Mutating a nanobody against succinate dehydrogenase assembly factor 2

The starting design was a 121-residue nanobody, modelled against mitochondrial succinate dehydrogenase assembly factor 2 from Schizosaccharomyces pombe.

Target: EHTKGDLKRVNRSYETRDAMLARLKYQSRKRGILETDLLLSNFAKDQIDKYPVSLLREYDQLLDEPDWDILYWCSGEREAPEKWKSSQVFKELSKYCRSQRNHTLRMPELF

Starting design: QVQLVETGGGLVQPGGSLRLSCTASGFSISKYNMHWVRQAPGKGLEWLSSIRKFFGIISYADSVKGRFTISRDNAKNTLYLQMNSLQPDDTAVYFCARSEPERGFLEMDYWGQGTQVTVSS

Numbering runs sequentially along each chain, without an antibody scheme. The binder leaned mainly on CDR2: R52 and K53 formed salt bridges with target E35 and E77, respectively, while F54, F55 and I57 lay against the target's helices. Binder I58 made backbone hydrogen bonds to a target loop, and E102 in CDR3 reached target W68 and Y72. All structures were predicted, and all outcomes were computed from them rather than measured.

1. E102I replaced the binder glutamate that rested on target W68 and hydrogen-bonded to Y72. The mutant was disfavored by the calculation and set aside. Isoleucine kept only the W68 contact, and the pose shifted. Giving up the bond to Y72 with nothing in its place may explain the cost.

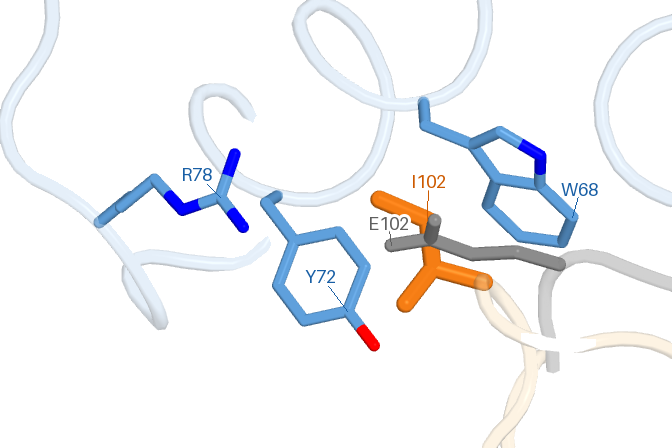
E102I beside target W68, Y72 and R78, with the old side chain gray, the new one orange and target residues blue. These views use one predicted model apiece and draw its polar contacts as dashes; some don't hold up in repeat predictions, and the text doesn't count them.

2. G56Q added a side chain to a CDR2 glycine that grazed target N102 and H103. It was slightly favored and became the working design. Glutamine lay against N102 and hydrogen-bonded to its backbone, a possible source of the small gain, although the binder also moved.

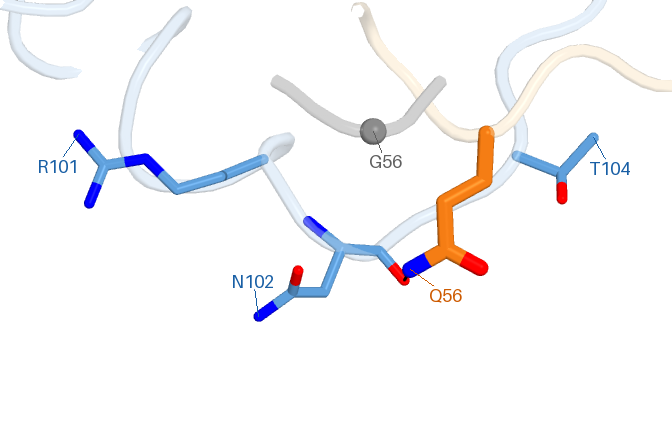
G56Q with target R101, N102 and T104.

3. K53R exchanged the CDR2 lysine that touched target Y72 and paired with E77. This was predicted to be damaging, so lysine stayed. Arginine preserved the salt bridge, but neither it nor binder E102 packed against Y72, suggesting that charge was only part of lysine's contribution.

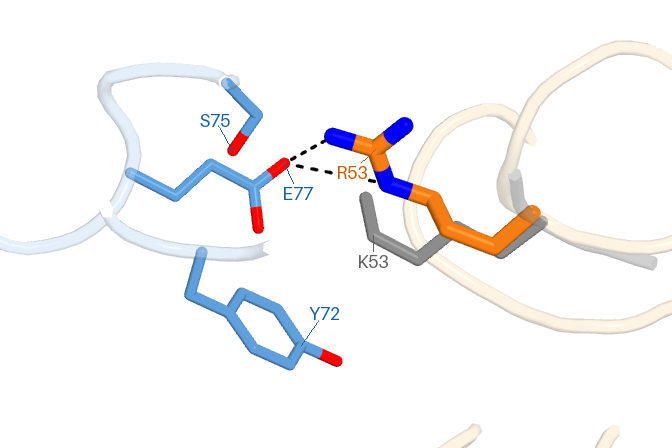
K53R with target Y72, S75 and E77.

4. R52S shortened the CDR2 residue that contacted target L34 and formed a salt bridge with E35. The calculation favored this mutant, and it was carried forward. Serine hydrogen-bonded to E35, and in the shifted pose the backbone of binder F54 bonded to target E35 and R101. Removing the long, charged side chain probably let the loop settle more snugly.

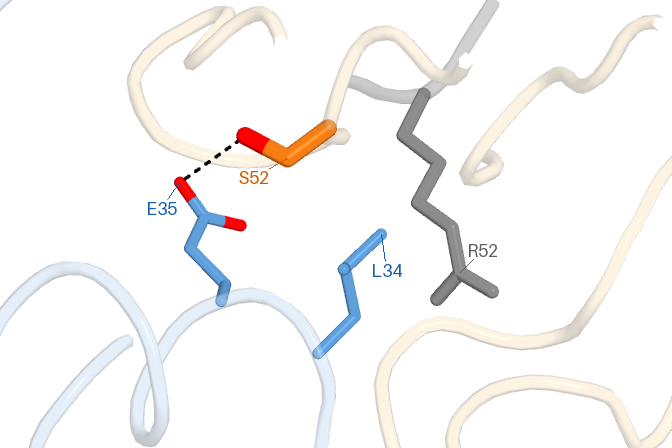
R52S with target L34 and E35.

5. S52K put a positive charge in place of the serine bonded to target E35. It was predicted to be severely damaging, and serine was retained. The salt bridge returned, but the pose moved and binder F54 lost both backbone hydrogen bonds. Those bonds appeared to matter more than pairing opposite charges.

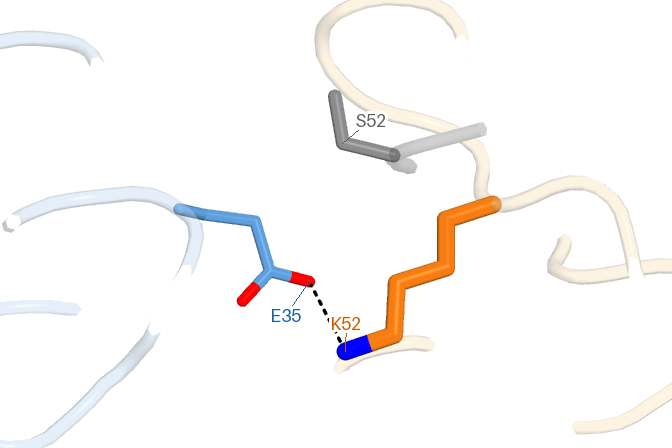
S52K with target E35.

6. F55W enlarged the CDR2 ring lodged among target L39, L71, C74, S75, C97, R98 and R101. The calculation strongly disfavored it, and phenylalanine remained. Tryptophan kept most of these neighbours, but hydrogen bonds from binder S52 to target E35 and binder F54 to target R101 disappeared. The pocket probably could not take a larger ring without disturbing the loop.

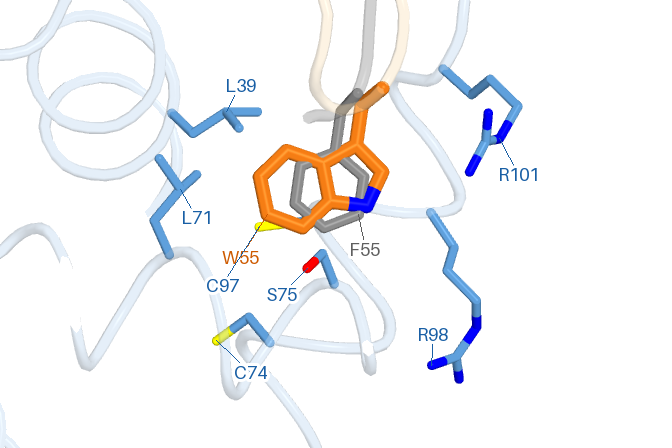
F55W among target L39, L71, C74, S75, C97, R98 and R101.

7. S52F+E102L replaced the serine bonded to target E35 and the glutamate resting on target W68. The pair was predicted to be tolerated, without gain, and was not kept. Phenylalanine covered target L34, E35 and L38, while leucine met target I33, W68 and Y72. Added nonpolar contact may have offset the lost hydrogen bond, but the two effects could not be separated.

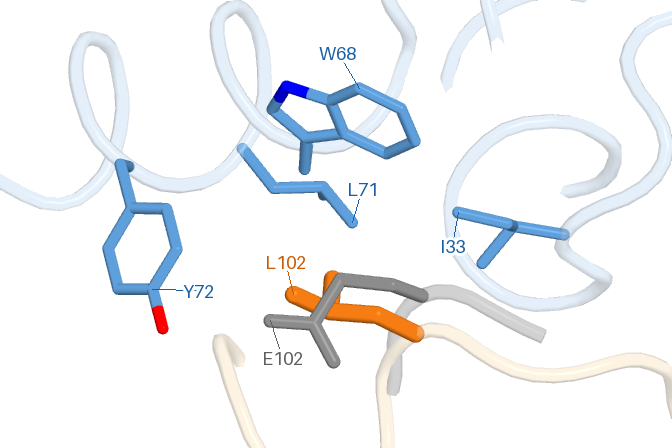
E102L with target I33, W68, L71 and Y72.

8. I58M+G104I changed a CDR2 isoleucine, which touched target T104 and bonded through its backbone to H103 and L105, and a CDR3 glycine that skimmed target G32. Predicted to be slightly advantageous, the mutant became the working design. Methionine kept the backbone bonds and lay along target N102 and H103, whereas binder I104 still scarcely reached G32. Binder N33 also gained contact with target L34. Neither mutation was tested alone.

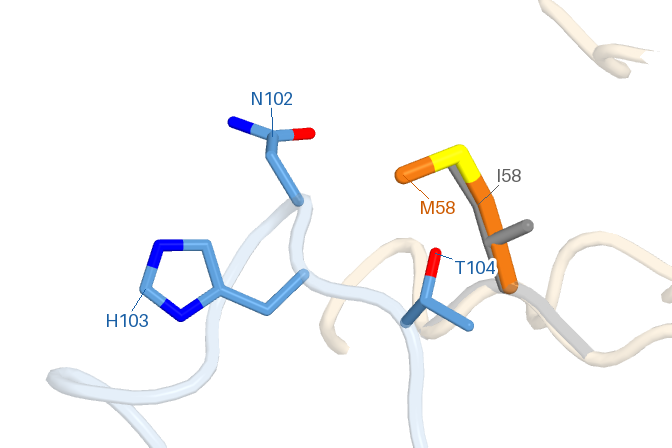
I58M with target N102, H103 and T104.

9. Q56G+E102F removed the glutamine that by then bonded to target R101 and touched N102, and replaced the glutamate against target W68. The calculation favored the pair, and both were carried forward. Glycine made only glancing contacts, while phenylalanine spanned target W68, L71 and Y72. An aromatic ring plausibly suited this largely nonpolar patch, although this comparison alone could not assign the credit.

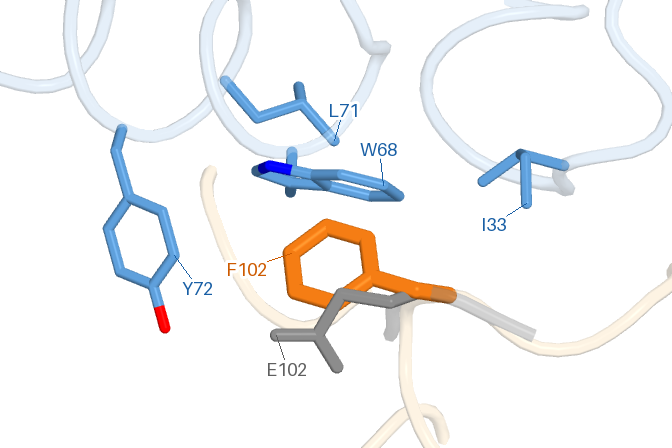
E102F with target I33, W68, L71 and Y72.

10. F54N+F102W altered two binder rings: F54 lay against target E35, L71, Y72 and E77, and F102 against target W68, L71 and Y72. The mutant was strongly disfavored and dropped. Asparagine kept the backbone bonds and added a hydrogen bond to E35, but lost the other three neighbours. Tryptophan also let go of L71. Uncovering that nonpolar surface was a likely cause, though either mutation could have been responsible.

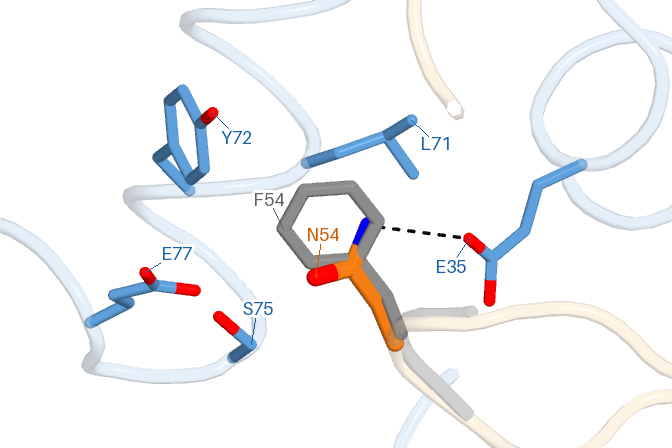
F54N with target E35, L71, Y72, S75 and E77.

11. K53Y+F55S replaced the lysine paired with target E77 and the phenylalanine in the pocket around target L39 and C97. The predicted damage was large, and neither mutation was kept. The binder could not be placed reliably, so no new contacts could be read. Losing a salt bridge and a pocket-filling ring together may have left CDR2 unanchored.

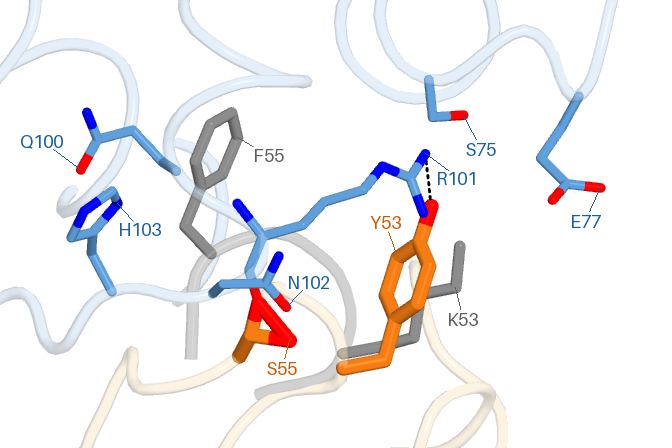
K53Y+F55S, with the old binder laid onto the new pose, near target S75, E77 and Q100 to H103.

12. F105Y added a hydroxyl to a CDR3 ring that touched target L34. The calculation was essentially indifferent, and the working design stood. Tyrosine retained L34, reached target I33 and D37, and hydrogen-bonded to D37. That bond may only have repaid the cost of taking polar groups out of water.

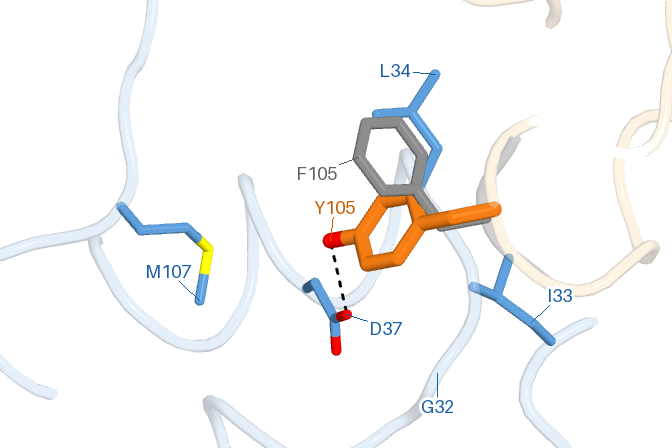
F105Y with target G32, I33, L34, D37 and M107.

13. I57V+F105E trimmed the CDR2 isoleucine lying against target L38, L39, Q100 and L105, and put an acid in place of the ring on target L34. The mutant was predicted to be tolerated, with little change, and was not adopted. Valine kept only Q100 and L105, and glutamate merely brushed target G32. The lost contacts did not explain the even outcome.

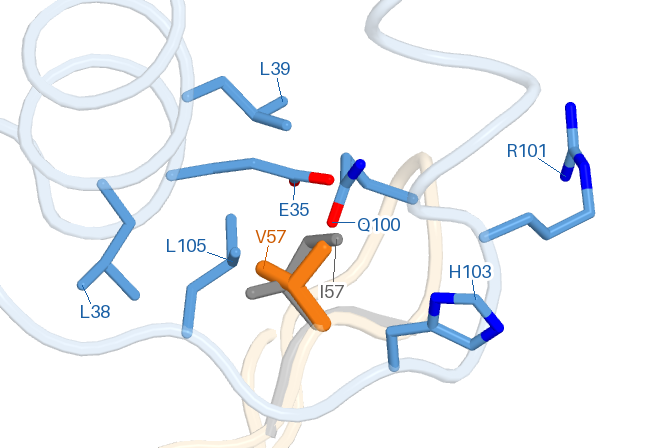
I57V with nearby target residues, including L38, L39, Q100 and L105.

14. G56Q restored glutamine where the binder's glycine lightly touched target E35, N102 and H103. This time it was predicted to be neutral, so glycine stayed. Glutamine hydrogen-bonded to target R101 and the N102 backbone, perhaps at the cost of ordering a flexible side chain. Since position 56 made little difference here, the gain in mutant 9 most likely came from E102F.

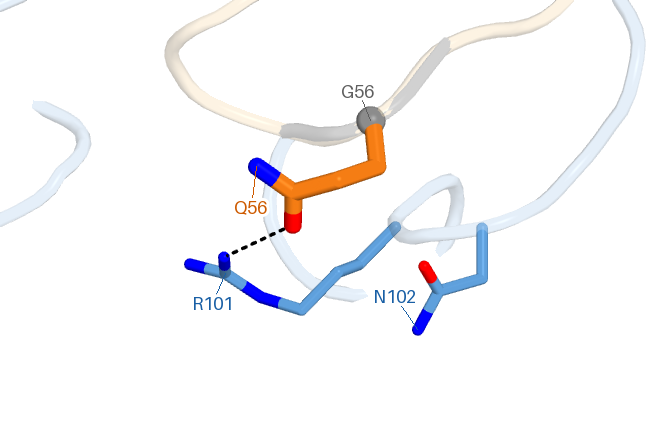
G56Q with target R101 and N102.

The best design overall was mutant 9, which carried R52S+I58M+E102F+G104I. The calculation strongly favored it over the starting design, and its interface was predicted with confidence.

Final design: QVQLVETGGGLVQPGGSLRLSCTASGFSISKYNMHWVRQAPGKGLEWLSSISKFFGIMSYADSVKGRFTISRDNAKNTLYLQMNSLQPDDTAVYFCARSEPFRIFLEMDYWGQGTQVTVSS

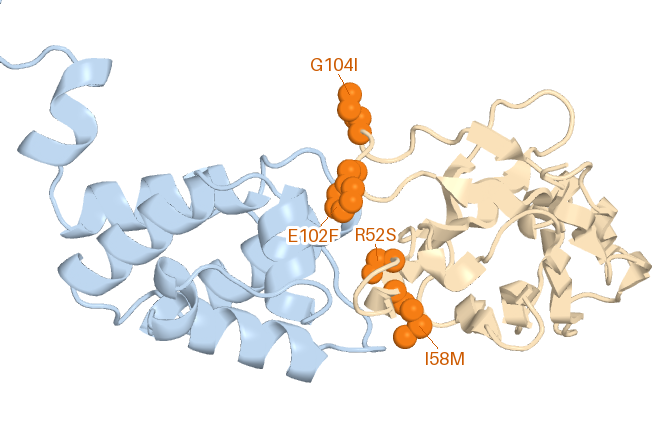
The final complex, with the target pale blue, the binder pale orange and side chains that differ from the start as orange spheres.

Against this target, the predictions favored an interface carried by CDR2. Binder F55 filled the pocket around target L39, L71 and C97, binder F54 covered target L71 and Y72, and binder K53 paired with target E77. Serine at binder position 52 suited target E35, apparently by leaving room for backbone hydrogen bonds, while the backbone at position 58 held the target loop at H103 and L105. In CDR3, phenylalanine at 102 was favored against target W68, L71 and Y72. Binder positions 56, 57 and 105 were more forgiving.

The binder changes to avoid, by these predictions, were long cationic side chains at 52, arginine at 53, tryptophan at 55 and isoleucine at 102. Small polar replacements for F54 or F55 were also disfavored, though tested only in pairs. Well-fitted rings and backbone hydrogen bonds seemed to count for more than added bulk or an extra salt bridge.